Interviewer: What is the target?

Designer: It is a HigA2-like helix-turn-helix domain-containing protein from Gammaproteobacteria, possibly just one domain of it. The binder is a 122-residue nanobody.

Interviewer: The target sequence is: MIEIEESSGNVYDDLGMDNAIDMSAKSELATKMNEVIKARRLTHVQASEIMGLSQATISGILRGDFRDVGEARMKECLSLLEHDIPDQ

The starting nanobody is: QVQLVESGGGLVQAGGSLRLSCAASGRINSNYIMGWFRQAPGKERDIVAAIALSIGETYYADSVKGRFTISRDNAKNTVYLQMNSLKPEDTAVYYCNAMRYSPLTGQIEESWGQGTQVTVSS

The predicted pose of the binder on its target:
């Protein structure tokens, strides 16, 4: 039943904006990742180790190149970033 | 949480132009979709145009393509609808909408303005 929650009921359904809605959700996740990375003063190398993503993927996500990155994967990575115990 | 105020409506002759503005009183970030809807007397509210702020793409109902343009002002938290070549059938109350889908909560947050009347006389 999760299918009815994703796109049904929003007022923009008539314009075929499913991709735009998906991209807007990923944009929010990327913004939160960037905020955590900056707040913790992480390098992309450190973020890569925490999230299990390549540095190239992280750089792409942070500049908006995340179409091919799944929303669920981005949620997982953000959770790892937020719950990681900082290095000494 | 976002409050929207529409302006720019009025009376105009067919073939004329109007520019609607939708000012947001809260911070609108790139994860919002913003759009214009209209409701003519006795009809349901119909989508007119939308802009996805995350990717800058614009979308239009078939009835307005080539005549209406949705745009945003990055500096002012404002979205516009430029309406050209207006026809009597464009007469309606025009409403601004802002929608955000939160991927962390699964909730849709949306706000509506109170509307601005556009009347196109023949």
């Amino acid at each position: 039943m999760i299918e009815i929650e994703e796109s049904s009921g929003n007022v923009y359904d008539d314009l075929g904006m499913d991709n735009a809605i998906d991209m807007s959700a990923k944009s929010e996740l990327a913004t939160k990742m960037n905020e955590v990375i900056k707040a913790r003063r992480l390098t992309h190398v450190q973020a890569s180790e925490i999230m299990g993503l390549s540095q190239a993927t992280i750089s792409g996500i942070l500049r908006g190149d995340f179409r091919d990155v799944g929303e669920a994967r981005m949620k997982e990575c953000l959770s790892l970033l937020e719950h990681d115990i900082p290095d000494q | 949480q976002v409050q929207l105020v529409e302006s720019g409506g009025g009376l105009v002759q067919a073939g004329g132009s109007l520019r609607l503005s939708c000012a947001a009183s809260g911070r609108i970030n790139s994860n919002y979709i913003m759009g214009w809807f209209r409701q003519a007397p006795g009809k349901e509210r119909d989508i007119v145009a939308a802009i996805a702020l995350s990717i800058g793409e614009t979308y239009y109902a078939d009835s307005v393509k080539g005549r209406f343009t949705i745009s945003r002002d990055n500096a002012k938290n404002t979205v516009y609808l430029q309406m050209n070549s207006l026809k009597p059938e464009d007469t309606a109350v025009y409403y601004c909408n802002a929608m955000r889908y939160s991927p962390l909560t699964g909730q849709i947050e949306e706000s509506w303005g109170q509307g601005t009347q556009v009347t196109v006389s023949s």

Where is the site?

Designer: It is mostly helical, running from the target's N-terminal region through Tyr12 and Met17 to Glu28 and Lys32, and also including Glu71, Lys75 and Leu78. Numbering is sequential along each chain, with no antibody scheme. All structures and binding outcomes here come from computation, not measurement.

Interviewer: The first trial is A52L, in CDR2. Is its predicted effect on affinity enhancing, neutral or detrimental?

Designer: Detrimental. The binder's Ala52 only grazes the target's Met17 and Ala20, and with leucine the complex has no reliable predicted arrangement. What looks like a gap may be too small for a branched side chain.

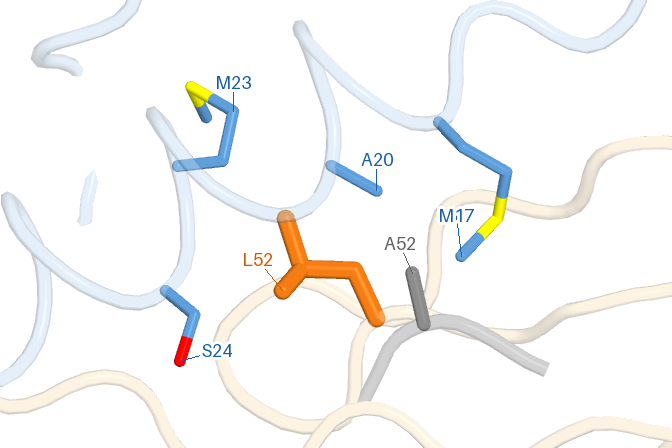
A52L is shown near Met17, Ala20, Met23 and Ser24, with the old side chain gray, the new one orange and target residues blue. Here and below, any dashes link polar atoms that lie close in one sampled model; the text counts only contacts that most of the models share.

Interviewer: Does S54R, also in CDR2, make the nanobody a weaker binder?

Designer: No, predicted binding is about unchanged. Ser54 hydrogen-bonds to the target's Ser24. Arginine instead bonds to Ser27 and lies against Met23 and Phe66, apparently an even trade. The starting sequence remains the best design so far.

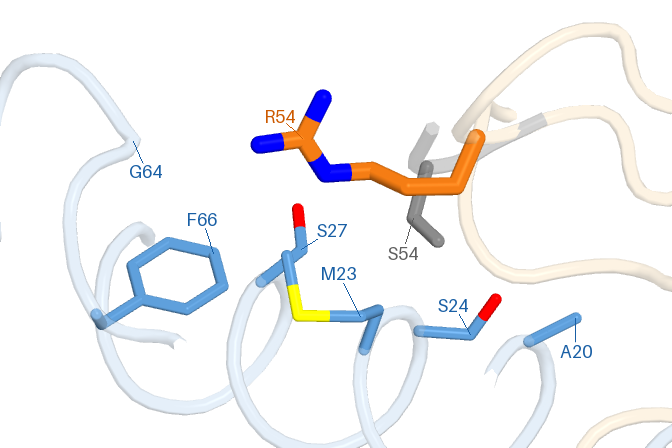
S54R is shown with the target's Met23, Ser24, Ser27 and Phe66.

Interviewer: In what direction, if any, would R100N+L104E+E110V in CDR3 move binding?

Designer: Sharply downward in the prediction, with no dependable placement. Originally, Arg100 forms a salt bridge with the target's Glu28, Leu104 nestles against Leu29, Lys32 and Leu78, and Glu110 just brushes Val11. A carboxylate among leucines could be costly, but no single replacement can be blamed.

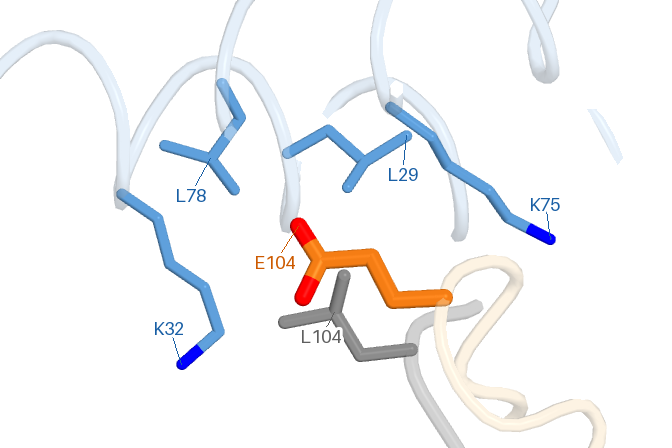
L104E, laid onto the earlier pose, is shown with the target's Leu29, Lys32, Lys75 and Leu78.

Interviewer: True or false: the R100Y variant and the best design so far bind about equally?

Designer: True, as modelled. The salt bridge to the target's Glu28 gives way to a tyrosine that hydrogen-bonds to and rests against the same residue, while the binder's Glu110 gains contact with Val11. A positive charge seems dispensable here, but the replacement is not kept.

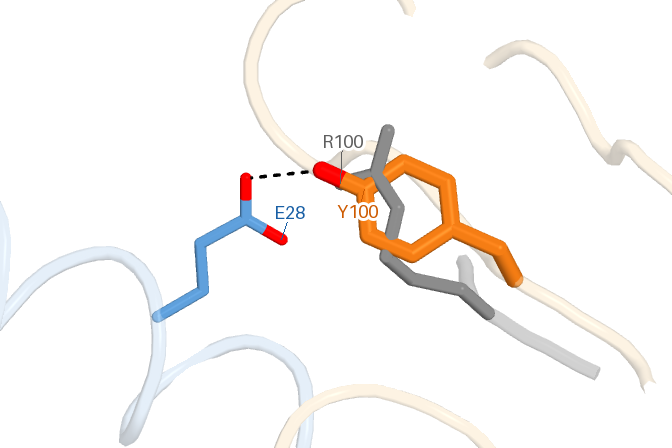
R100Y is shown beside the target's Glu28.

Interviewer: Does the N31G+I33P+Y101W variant lose affinity?

Designer: Yes, the predicted loss is large, and its position on the target is uncertain. In CDR1, Asn31 hydrogen-bonds to the target's Glu28, and Ile33 sits against Tyr12, Met17 and Ile21. In CDR3, Tyr101 touches Ala25. Glycine and proline could reshape CDR1, and tryptophan could crowd its neighbors, but these effects cannot be separated.

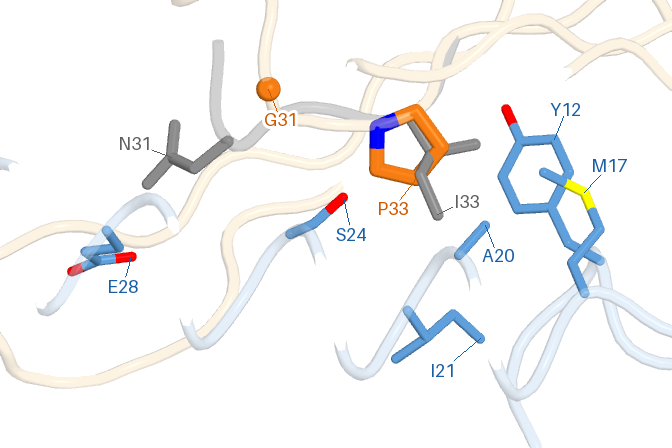
I33P and N31G, laid onto the earlier pose, are shown with the target's Tyr12, Met17, Ile21 and Glu28.

Interviewer: Does N97F, at the base of CDR3, make the association less stable?

Designer: Yes, it is predicted to be less stable. Asn97 hydrogen-bonds to the target's Tyr12 through both side chain and backbone, whereas the variant has no trustworthy docking. Phenylalanine cannot make that side-chain bond and probably takes up space the tyrosine needs.

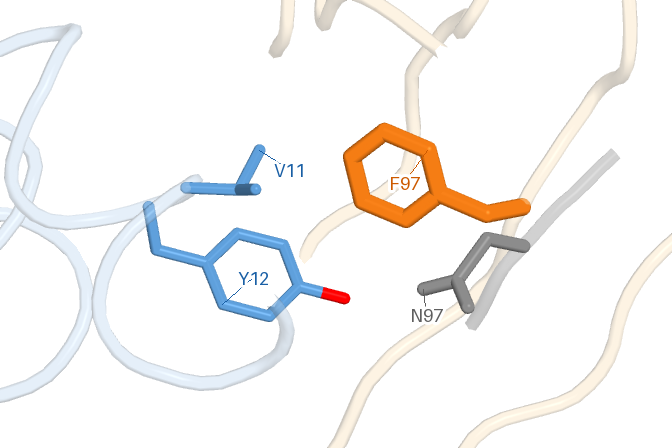
N97F is shown with the target's Val11 and Tyr12.

Interviewer: How would you classify I33L+G35E+L104M: enhancing, neutral or detrimental?

Designer: Strongly detrimental by prediction, with the binding geometry unresolved. The binder's Ile33 and Gly35 both meet the target's Tyr12, the glycine through a backbone hydrogen bond, and Leu104 meets Leu29 and Leu78. Glutamate in place of glycine might obstruct Tyr12, though the two milder replacements could contribute.

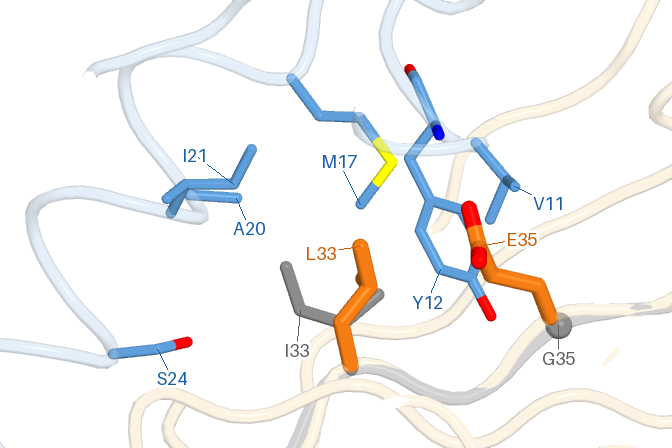
I33L and G35E, laid onto the earlier pose, are shown with the target's Val11, Tyr12, Met17 and Ile21.

Interviewer: Does Y32L, in CDR1, weaken binding?

Designer: No, computed binding is much the same. Tyr32 hardly reaches the target's Ser24, and leucine makes no consistent contact, so there seems little at the interface to lose. It is not carried forward.

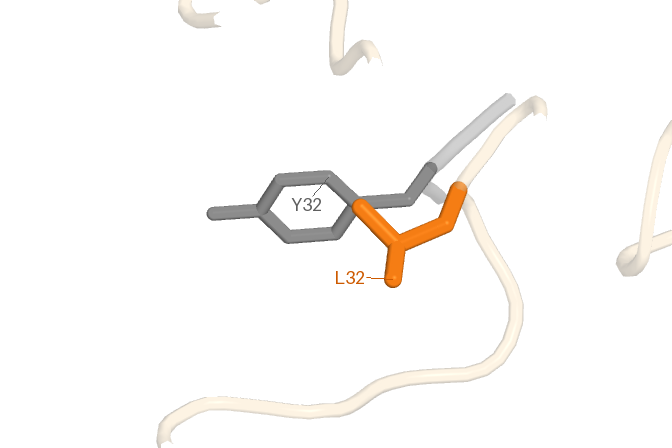
Y32L is shown with no target residue close enough to draw.

Interviewer: Which way, if any, would Y59R in CDR2 shift binding?

Designer: It stays about put in the prediction. Tyr59 covers the target's Leu15, Met17 and Ala20. Arginine keeps the Leu15 and Met17 contacts and hydrogen-bonds to the backbone of Leu15 and Gly16, which may offset losing the ring. The starting sequence is still the best design so far.

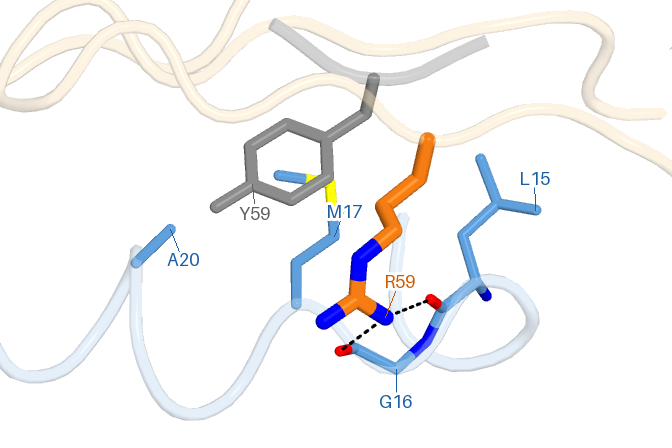
Y59R is shown with the target's Leu15, Gly16, Met17 and Ala20.

Interviewer: The claim is that S54R+M99F+L104F binds about as well as the best design so far. True or false?

Designer: False; it is predicted to bind far better, and it becomes the best design so far. Met99 touches the target's Asn10, Tyr12 and Ile21; phenylalanine keeps the last two and reaches Ser8 and Gly9. Phe104 retains leucine's partners and adds Glu28. Arg54 gives up serine's bond to Ser24 and leans on Met23.

Elsewhere, the binder's Tyr101 gains a hydrogen bond to Glu71, Glu110 gains one to the Ser8 backbone, and Ile47 reaches Val11. Ile55 loses Met23, and Asn97 loses its backbone bond to Tyr12. Since S54R alone is neutral, the broader aromatic surfaces are plausible contributors, but neither is tested alone.

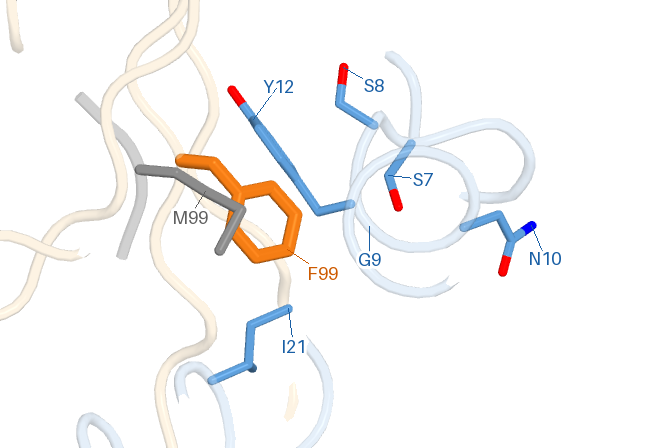
M99F is shown with the target's Ser8, Gly9, Asn10, Tyr12 and Ile21.

Interviewer: On that new background, does I33S+G35F+F104Y lose affinity?

Designer: Yes, a great deal is predicted to be lost, and no convincing complex emerges. Serine shrinks the binder's hydrophobic contact with the target's Tyr12, Met17 and Ile21. Phenylalanine adds bulk where Gly35 meets Tyr12, and tyrosine brings a hydroxyl toward Leu29 and Leu78. Any of these could be responsible.

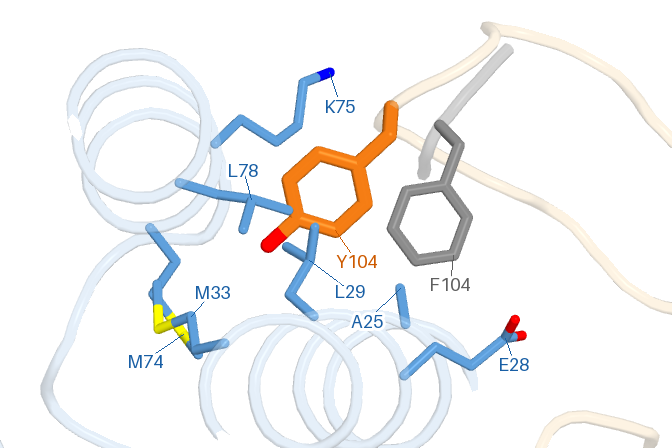
F104Y, laid onto the earlier pose, is shown with the target's Glu28, Leu29, Lys75 and Leu78.

Interviewer: Does N31R+A50V+P103W destabilize the association?

Designer: Yes, the modelled association is far less stable and has no well-defined orientation. Asn31 touches the target's Glu28, Ala50 in CDR2 sits against Tyr12 and Met17, and Pro103 in CDR3 lies along Ala25, Glu28 and Leu29. Every replacement is larger, so crowding is plausible, though its location is unclear.

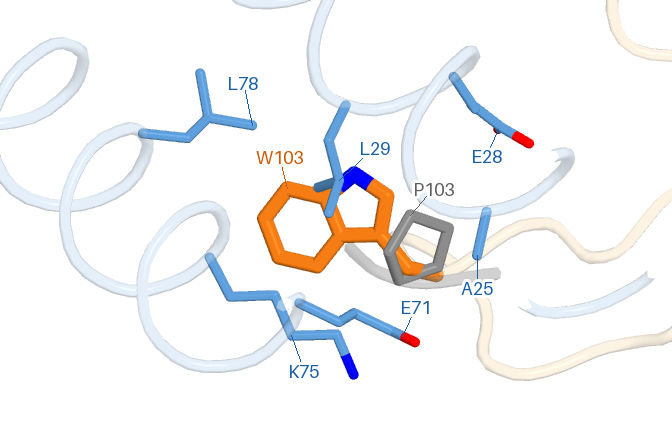
P103W is shown with the target's Ala25, Glu28, Leu29 and Glu71.

Interviewer: Is P103A enhancing, neutral or detrimental?

Designer: Detrimental, according to the prediction. Alanine still touches the target's Ala25 and Leu29 and makes a backbone hydrogen bond to Glu28, but it loses proline's close fit against Glu28, as does the binder's Asn31. Proline's ring probably both fills this spot and steadies the loop.

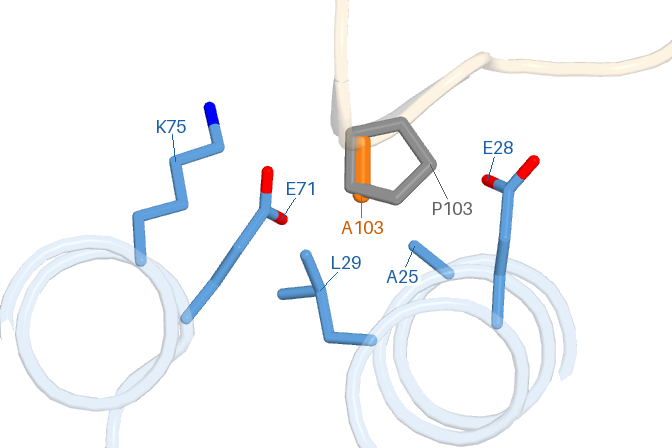
P103A is shown with the target's Ala25, Glu28 and Leu29.

Interviewer: Does Y101K make a weaker binder?

Designer: Yes, much weaker by prediction. Tyr101 rests against the target's Ala25 and Glu71 and hydrogen-bonds to the latter; the lysine variant cannot be placed with confidence. Lysine might seem a natural partner for Glu71, but it lacks the ring's flat surface, and the target's Lys75 is nearby.

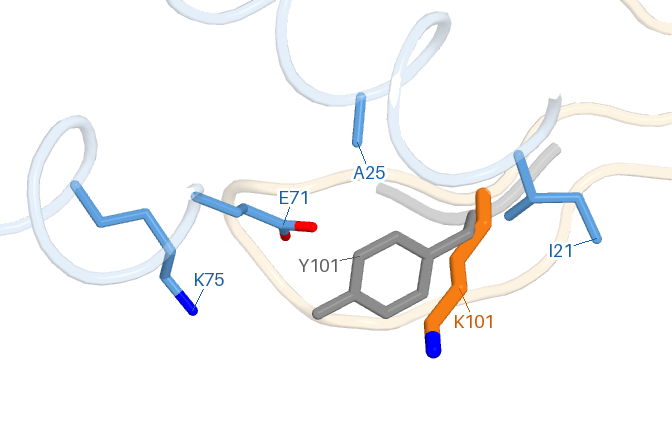
Y101K is shown with the target's Ile21, Ala25, Glu71 and Lys75.

Interviewer: In what direction, if any, would F104R move binding?

Designer: Steeply downward, as computed. Phe104 contacts the target's Glu28, Leu29, Lys32 and Leu78. Arginine keeps both leucines and forms a salt bridge with Glu82, but brings its positive charge close to Lys32. The binder's Arg54 gains contact with Ser27, while Tyr101 loses its bond to Glu71. The new salt bridge apparently cannot pay for the repulsion and the missing ring.

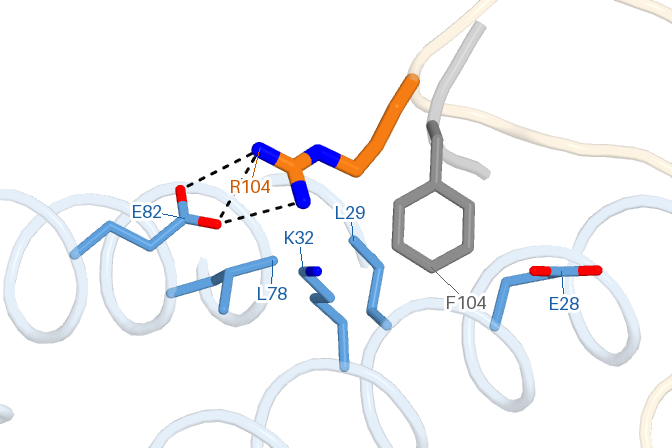
F104R is shown with the target's Leu29, Lys32, Leu78 and Glu82.

Interviewer: Take R100Y on the present background. True or false: it binds about as well as the best design so far?

Designer: False; it is predicted to bind better, and it becomes the best design so far. Again, tyrosine swaps the salt bridge with the target's Glu28 for a hydrogen bond and close contact. The binder's Asn31 gains Ser24, while Phe99 loses Ile21. The same replacement is neutral in the starting design, so its value seems to depend on its neighbors, perhaps the new phenylalanines. The contacts alone do not explain the difference.

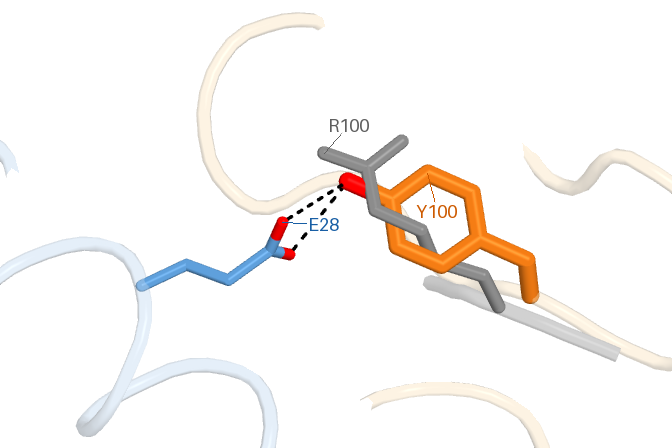
R100Y is shown with the target's Glu28.

Interviewer: Does the Y32N variant lose affinity?

Designer: Yes, the prediction is a large loss, with no credible docking. Tyr32 has no consistent target contact, so the interface offers no explanation. Since leucine is tolerated in the starting design, a sizable hydrophobic residue may support CDR1 itself, although the backgrounds differ.

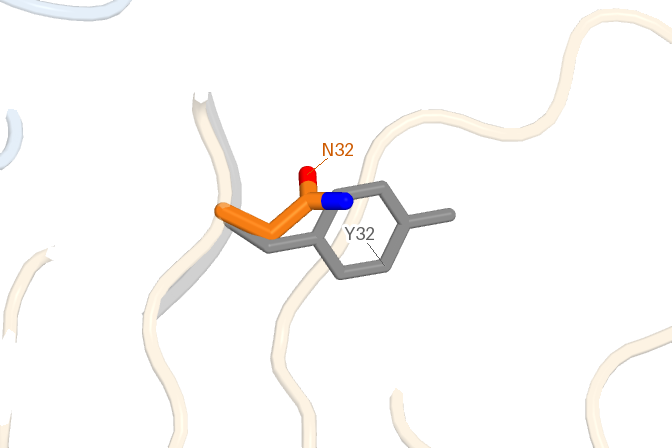
Y32N, laid onto the earlier pose, is shown with no target residue close enough to draw.

Interviewer: Does A50N make the association less stable?

Designer: Yes, far less stable in the prediction, which settles on no reliable arrangement. Ala50 tucks its methyl group against the target's Tyr12 and Met17. Asparagine is larger and polar, and probably fits this snug, greasy spot poorly. The earlier variant containing A50V agrees with a size limit, without isolating it.

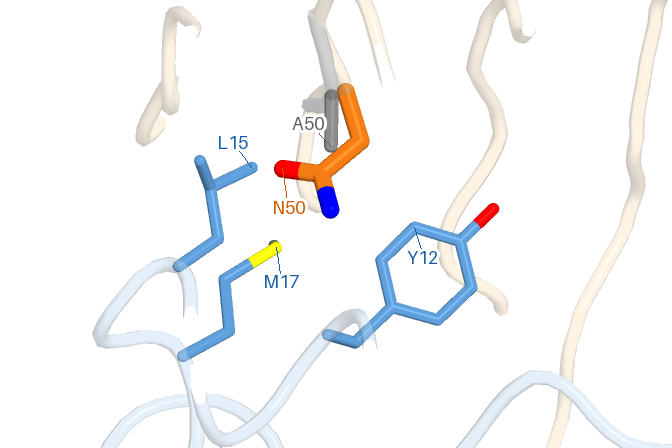
A50N, laid onto the earlier pose, is shown with the target's Tyr12, Leu15 and Met17.

Interviewer: Which design is best overall?

Designer: The one carrying S54R+M99F+R100Y+L104F. Its predicted binding is far better than the start's, though the modelled interface is only moderately confident.

Its sequence is: QVQLVESGGGLVQAGGSLRLSCAASGRINSNYIMGWFRQAPGKERDIVAAIALRIGETYYADSVKGRFTISRDNAKNTVYLQMNSLKPEDTAVYYCNAFYYSPFTGQIEESWGQGTQVTVSS

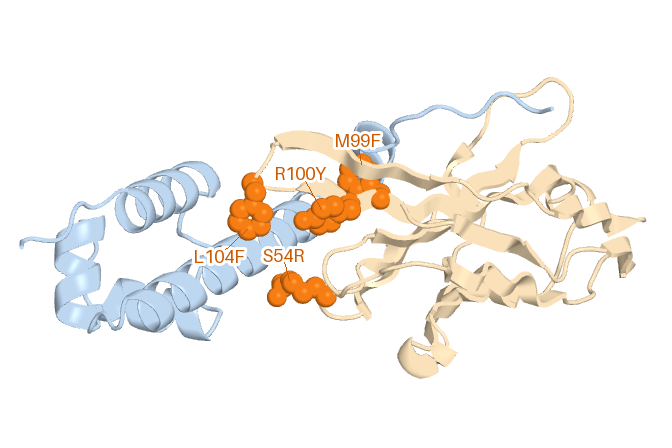
The final complex is shown with the target pale blue, the binder pale orange and the side chains that differ from the start as orange spheres.

Interviewer: What does this target want from a binder?

Designer: The predictions favor a close-fitting cradle for the target's Tyr12 and its neighbors Val11, Leu15 and Met17. The binder supplies hydrophobic Ile33, Phe37, Ile47 and Phe99, small Gly35 and Ala50, and a hydrogen bond from Asn97. Nearby Ala52 is also best kept small.

Along the target's helices, they favor rings in CDR3: Tyr100 against Glu28, Tyr101 bonding to Glu71 and Lys75, Pro103 against Ala25 and Leu29, and Phe104 against Leu29 and Leu78. Binder positions 54 and 59 are more forgiving, and both accept arginine.

They disfavor added bulk around the target's Tyr12, positive charge at binder position 101 or 104, trimming Pro103, and a small polar residue at position 32, even though it lies outside the interface.